# Reshaping a minibinder for a C-factor-like protein, mutation by mutation

The starting design is a 66-residue minibinder: an acidic N-terminal loop, two helices and a short tail, modelled against a C-factor-like protein from tetrapods.

Target: MSGEGGSLSAGWKRPALPCPALSLPRLKAFTCCCRVGDGRAPSTDTMAAAQVGSVLVTGSNRGIGLELVKRFLGKPNPPQWVFAACRDPEGPRAQELRSLAAKHPSLALVQLETTNEESIRAAARKVEGCLGGSGLNLLINNAGIMRPCTLDSATAQEMLEVYATNLVGPMLVTKAFLPLLRKAAQESHQKAMCCAKAAIVNMSTVLASIEKTPETYFFVPVISYRCSKAALNMLTKLQSMGYKEEGILCTALHPGWVKTELGSDQADLTVEESVNGIMKVLCSLSEKQHGVLVTWEGKTLPW

Starting binder: MFFDDDDDDDEEQFNELMKVAVEEFRKKLRMKGVSKDNPFAQMSDEELREFLYKEMKRILNDPGDL

A model of the two together, with the target as the first chain:
Amino acid sequence: MSGEGGSLSAGWKRPALPCPALSLPRLKAFTCCCRVGDGRAPSTDTMAAAQVGSVLVTGSNRGIGLELVKRFLGKPNPPQWVFAACRDPEGPRAQELRSLAAKHPSLALVQLETTNEESIRAAARKVEGCLGGSGLNLLINNAGIMRPCTLDSATAQEMLEVYATNLVGPMLVTKAFLPLLRKAAQESHQKAMCCAKAAIVNMSTVLASIEKTPETYFFVPVISYRCSKAALNMLTKLQSMGYKEEGILCTALHPGWVKTELGSDQADLTVEESVNGIMKVLCSLSEKQHGVLVTWEGKTLPW
Amino acid sequence: MFFDDDDDDDEEQFNELMKVAVEEFRKKLRMKGVSKDNPFAQMSDEELREFLYKEMKRILNDPGDL
């Protein structure tokens, strides 16, 4: 009997690992680099440097994007501006964003279809108007799509649609907001790269890692998504090289698998848990993560 | 992982992913010529779905261990 050892990847090891029943993780009292945490040498840079003045999140009406918006608004020193961009801020899917905006003067809803150049230009003008001469510190390209897809089922149309949203969209959005990111970098007192100075974060995936593909291929059939995010990883690297001398930090971020199963399986990663990790990573980003794929836990992944 | 922001049917899209994953995994087992005695060949669709979901979570949530 041949089988599991022949041509299967190492990812087949221990398929029945026990999954402990976990309550929501009780993170120990967290010292985030965004907070005053200790009596070390007076680090007023840590307090001021960790505060992001303005942030834009695409795909912000649900899921990871919405939770990111909530976590920025909920910081002890929230950004002056949180721009929640989504396709239809007046539609039913943006009701929670509208409710948040009524409570938080720093939240501005921005209409943005990331594959429509006219929509992107209008969004950039609106954001520039709100900023009133200041730059944009942090751009999070979070909008994206995923569809089940195998080598056999893939069509040209599906490949192009996923590519347009997951790669071309982030490219066009970044290009349109680049003048505001440059302004933030030039205005900043920060010498080092960080989100409080100027940063681009591209939401990506471990499934896009070429090196890890042998270990993931057999379990997750989303080849159009993988190809599109591998292209986004390349774009992130190119941006990191192209923008380095301007002090604009560029990184790709893997958010984990965000759970939405029926019933509450506490072993699953929730949106809140993923975004809690992402917020800590954003707080600590530096030159070490420039042009790198990093996880929601802060670990580096290969391309 | 992120679905289309206009799509209200995240659960439906997830179920379609799992259906495709089960079908693709069984196809790959057949192409490798695994015997009927292979533990995966003996799993029901529901058992295989649960196994694949656990592997997806492991891969996506703890990728540094791959």

The acidic loop pairs with the target's Arg87 and Arg93. The first helix lies along target Pro148 and Pro221, and the second covers target Phe219 and Trp257. All structures here are computed rather than measured, as is every verdict on binding. Each design mutates the template, meaning the best binder so far, and is compared with it.

## 1. What happens when Gly64 becomes Glu?

Gly64, in the binder's tail, only grazes target Leu301. With Glu there, predicted affinity rises, and this design becomes the template.

The new side chain rests against target Lys299, whose positive charge plausibly suits it, although target Glu297 is also close. The pose shifts too, so the gain may not be purely local.

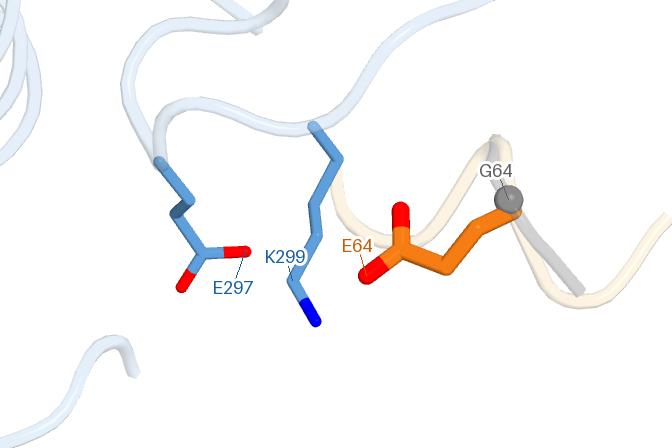
Gly64 to Glu near target Glu297 and Lys299, with the old residue gray, the new one orange and the target blue. The close-ups each come from a single predicted structure, whose polar contacts are dashed; the text counts only contacts that most of the models share.

## 2. What about Glu55 to Gly, Asp62 to Thr and Leu66 to Tyr?

The binder's Glu55 leans on target Phe219, and its Asp62 has no lasting partner. Leu66 touches target Lys212 and Glu215, with a backbone hydrogen bond to the lysine. The trio is predicted to bind worse and is dropped.

Gly55 nearly loses Phe219, Thr62 brushes target Glu297, and Tyr66 keeps Lys212 but loses the hydrogen bond and swaps Glu215 for Pro302. The pose moves. Glycine may also loosen the second helix, but no single mutation can be blamed.

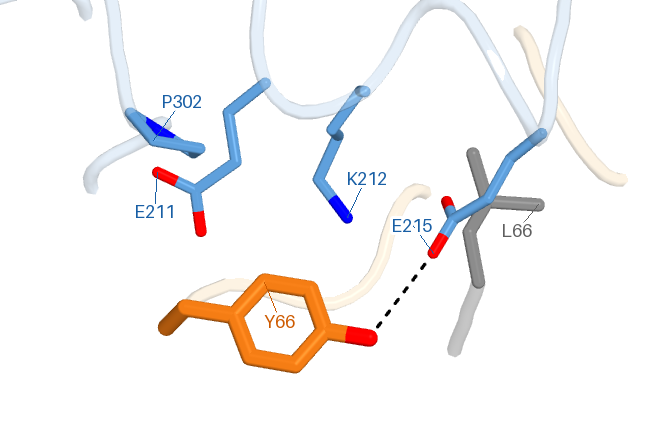
Leu66 to Tyr beside target Lys212, Glu215 and Pro302, with the old binder laid onto the new pose.

## 3. Does the charge at Lys28 matter?

Lys28, on the binder's first helix, touches target Tyr217 and Phe218 and hydrogen-bonds to the tyrosine. Mutating it to Glu ranks about the same, so the template stays.

Glu28 retains only Phe218. This aromatic patch seems fairly indifferent to the sign of the charge.

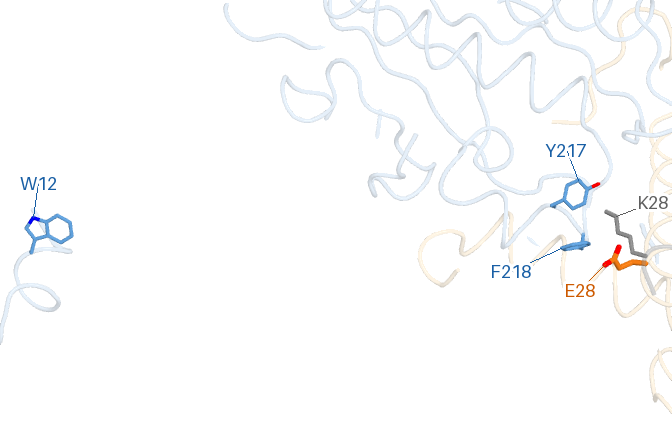
Lys28 to Glu by target Tyr217 and Phe218.

## 4. Can Val stand in for Tyr53?

Tyr53, on the binder's second helix, lies against target Trp257 and hydrogen-bonds to target Asp268. The mutation is predicted to be harmless, though it is not kept.

Val53 makes no persistent contact, and the pose shifts. The lost contacts would suggest a penalty, so they do not explain this result.

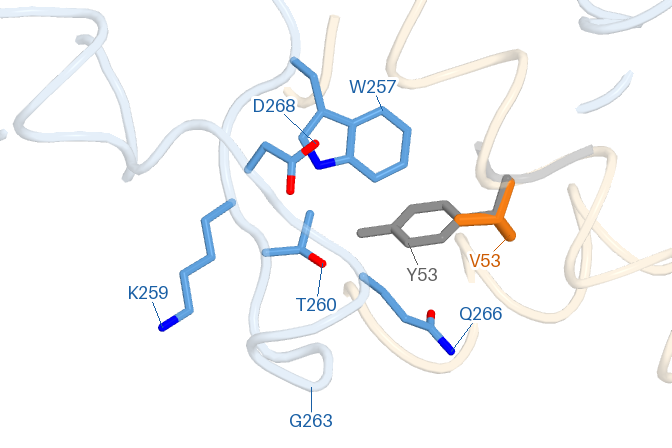
Tyr53 to Val near target Trp257 and Asp268.

## 5. How do Glu24 to His, Lys28 to Glu and Lys57 to Val combine?

The binder's Glu24 touches target Thr150, and its Lys28 sits on target Tyr217 and Phe218. Lys57 meets target Trp257 and forms salt bridges with Asp265 and Asp268. The modelled interaction gets stronger, and all three mutations enter the template.

His24 keeps Thr150, adds target Tyr217, Phe218 and Pro221, and hydrogen-bonds to the Tyr217 backbone. Glu28 holds the lysine's contacts, while Val57 keeps Trp257 without the salt bridges. A histidine ring nestling among other rings is a likely contributor, especially as Glu28 was neutral alone, but its effect is not isolated.

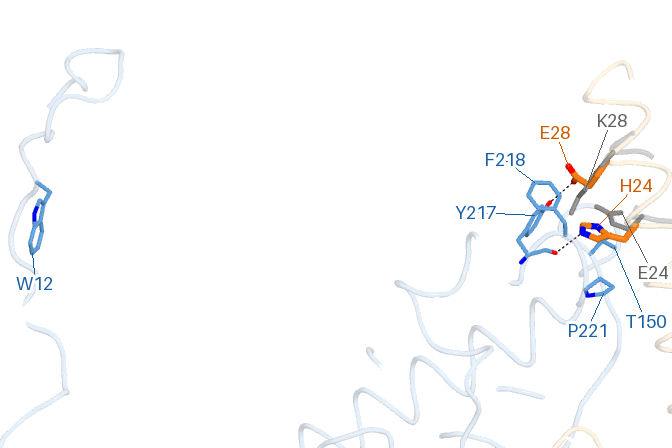
Glu24 to His and Lys28 to Glu among target Thr150, Tyr217, Phe218 and Pro221.

## 6. What does Asp10 to Pro do?

Asp10 starts the binder's first helix and forms a salt bridge with target Arg62. Predicted affinity holds steady, and the template is unchanged.

Pro10 only skims Arg62. The salt bridge appears dispensable, and proline is generally comfortable at the start of a helix.

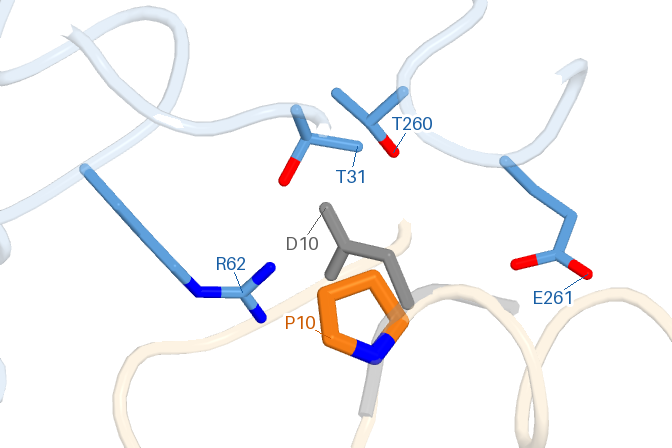
Asp10 to Pro near target Arg62, with the old binder laid onto the new pose.

## 7. What comes of Phe2 to Tyr, Asp5 to Glu and Leu52 to Pro?

The binder's Phe2 sits against target Met146 and Tyr225, while Asp5 lightly contacts target Asn61, Arg87 and Arg93. Leu52 covers target Phe219. This design ranks far worse and is discarded.

It yields no reliable pose, so its contacts cannot be read. Proline within a helix removes a backbone hydrogen bond, making Pro52 a suspect, though Tyr2's added hydroxyl or the longer Glu5 could also contribute.

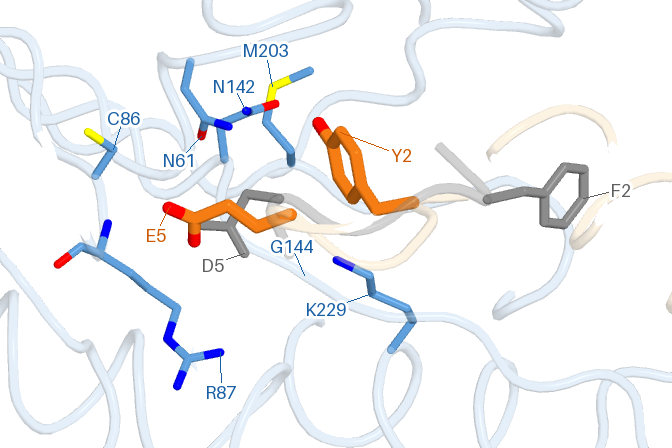
Phe2 to Tyr and Asp5 to Glu, laid onto the earlier pose near target Asn61, Arg87 and Asn142.

## 8. What about Asp6 to Glu, Ala21 to Ser and Lys54 to Gln?

The binder's Asp6 grazes target Arg62 and Arg93, Ala21 touches target Pro221, and Lys54 has no regular partner. Predicted binding is essentially unchanged, and none is kept.

Glu6 gains a salt bridge to target Arg87 and a backbone hydrogen bond to Arg93. Ser21 stays on Pro221, and Gln54 brushes target Pro18. Exposed charge pairs compete with water, which may limit their value.

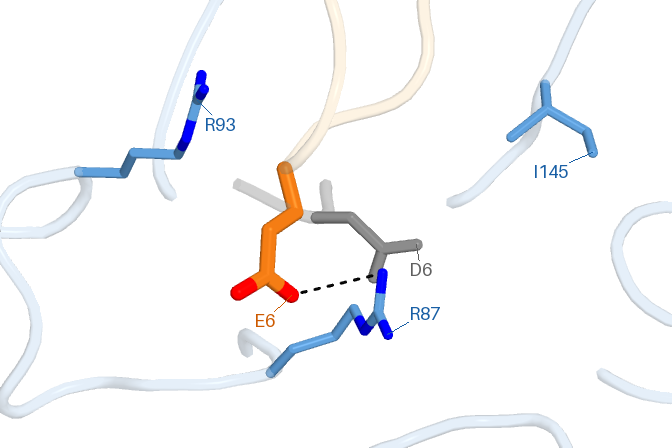
Asp6 to Glu beside target Arg87 and Arg93.

## 9. And Asp6 to Glu alone?

The binder's Asp6 again starts in faint contact with target Arg62 and Arg93. The design ranks level with the template, which stays.

Glu6 hydrogen-bonds with target Arg87 and Arg93. Either acid seems adequate in this probably flexible loop.

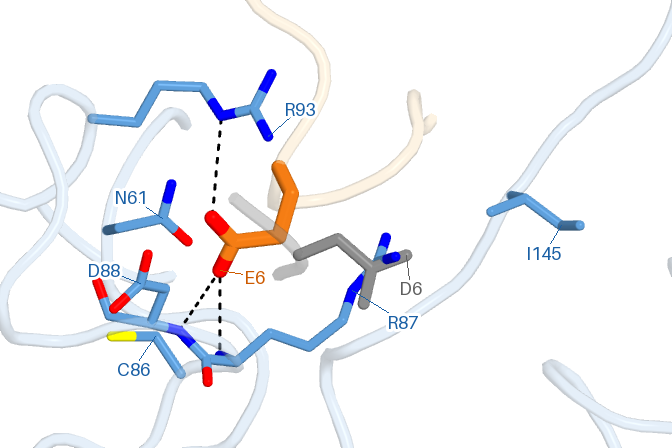
Asp6 to Glu on its own, near target Arg87 and Arg93.

## 10. How do Met1 to Gln, Asp4 to Val and Asp10 to Leu fare?

The binder's Met1 and Asp4 both hover near target Gly144, and Asp10 pairs with target Arg62. The set is predicted to be harmless but is not adopted.

Gln1 remains loosely engaged. Val4 touches target Ile145 and makes a backbone hydrogen bond to Arg62, while Leu10 meets target Thr260. These contacts may offset the lost charges, or those charges may matter little.

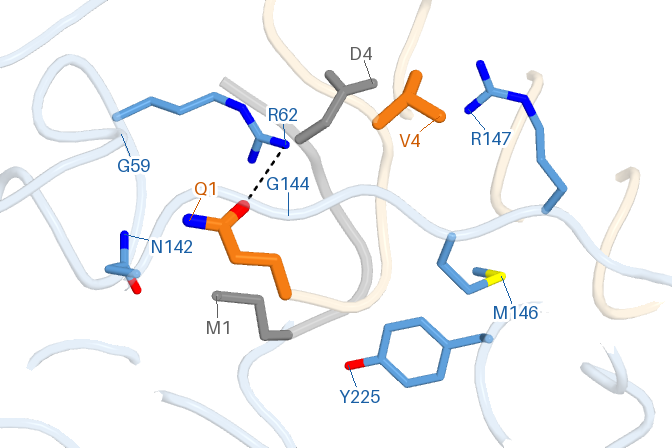
Met1 to Gln and Asp4 to Val near target Arg62, Asn142 and Gly144.

## 11. What follows from Asp8 to Lys, Asp10 to Pro and Leu60 to Phe?

The binder's Asp8 has no stable contact, and Asp10 pairs with target Arg62. Leu60 sits among target Leu207, His254 and Trp257, with a backbone hydrogen bond to His254. The design is predicted to bind better and becomes the template.

Phe60 keeps those contacts and adds target Gly256. Pro10 meets target Arg62 and Leu262, and Lys8 lies against target Arg147 despite their like charges. A larger ring filling the hydrophobic pocket is an appealing explanation, but Phe60 is never tested alone.

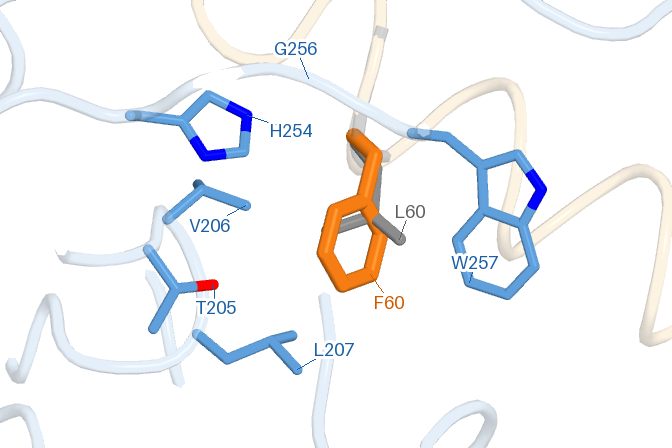
Leu60 to Phe among target Leu207, His254, Gly256 and Trp257, with the old binder laid onto the new pose.

## 12. Does Phe40 to Leu register?

Phe40, in the loop between the binder's helices, has no consistent target contact in the template. The modelled interaction is about as strong with Leu, and Phe stays.

Leu40 finds no partner either, probably because this loop is peripheral.

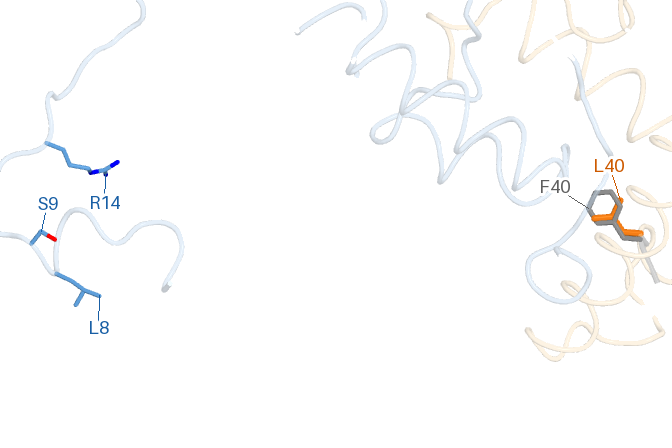
Phe40 to Leu, shown with target Leu8, Ser9 and Arg14.

## 13. What about Phe3 to Met, Leu52 to Glu and Met56 to Phe?

The binder's Phe3 touches target Met146 and Trp257, and its backbone hydrogen-bonds to Arg62. Leu52 lies on target Phe219, and Met56 on target Val220 and Trp257. Predicted affinity falls, so the template stands.

Met3 loses its predecessor's hold, only skimming Arg62 and Gly144. Glu52 stays on Phe219, and Phe56 adds that ring to its contacts. Losing the aromatic at position 3 or putting charge on a hydrophobic patch could each be costly.

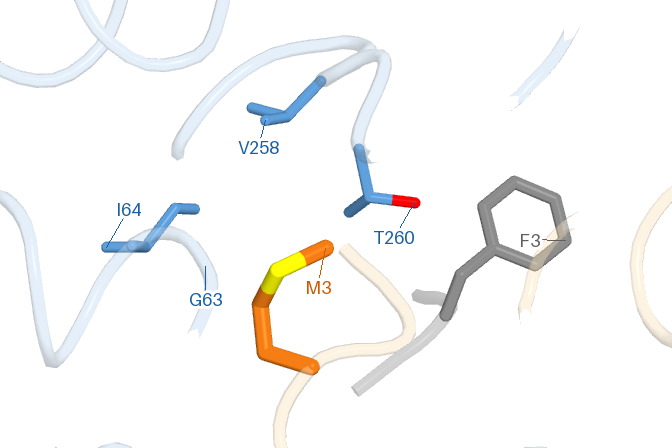
Phe3 to Met near target Gly63, Ile64 and Thr260, with the old binder laid onto the new pose.

## 14. What does Tyr do in place of Phe40?

The binder's Phe40 still lacks a steady partner. With Tyr, the design ranks about the same and is not kept.

Tyr40 also stays unengaged, again suggesting a tolerant position.

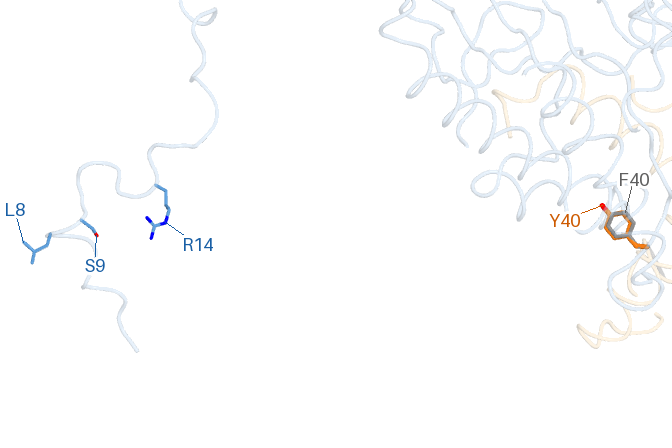
Phe40 to Tyr, shown with target Leu8, Ser9 and Arg14.

## What this target wants

Design 11 is the overall best, predicted to bind far better than the start, with a confidently modelled interface. It carries Lys8, Pro10, His24, Glu28, Val57, Phe60 and Glu64.

Final binder: MFFDDDDKDPEEQFNELMKVAVEHFRKELRMKGVSKDNPFAQMSDEELREFLYKEMVRIFNDPEDL

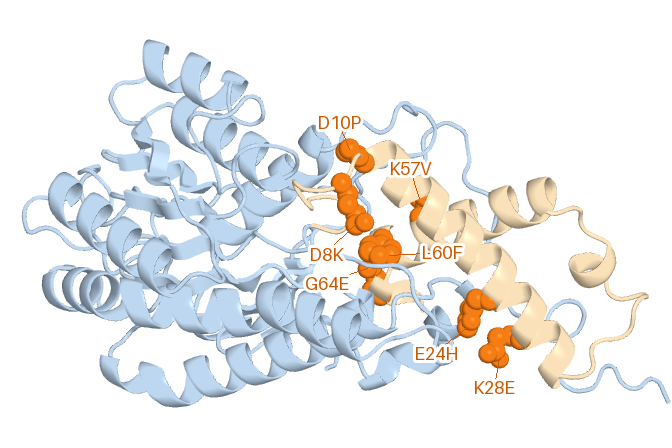
The final complex, with the target pale blue, the binder pale orange and mutated side chains as orange spheres.

The predictions favor aromatic and hydrophobic coverage. Binder Phe2 and Phe3 lie against target Met146 and Trp257, Phe60 fits beside target Leu207 and Trp257, and Leu52 and Ile59 cover target Phe219. They also favor a ring with a hydrogen bond at binder position 24, against target Tyr217, and an acid at 64, which ends up in a salt bridge with target Lys299. Only that last mutation shows a gain on its own.

Binder positions 6, 10, 28, 40 and 53 look tolerant, and individual salt bridges often seem expendable. The predictions argue against proline or glycine inside the second helix, charge at 52 and giving up Phe3, though each warning comes from a design with several mutations.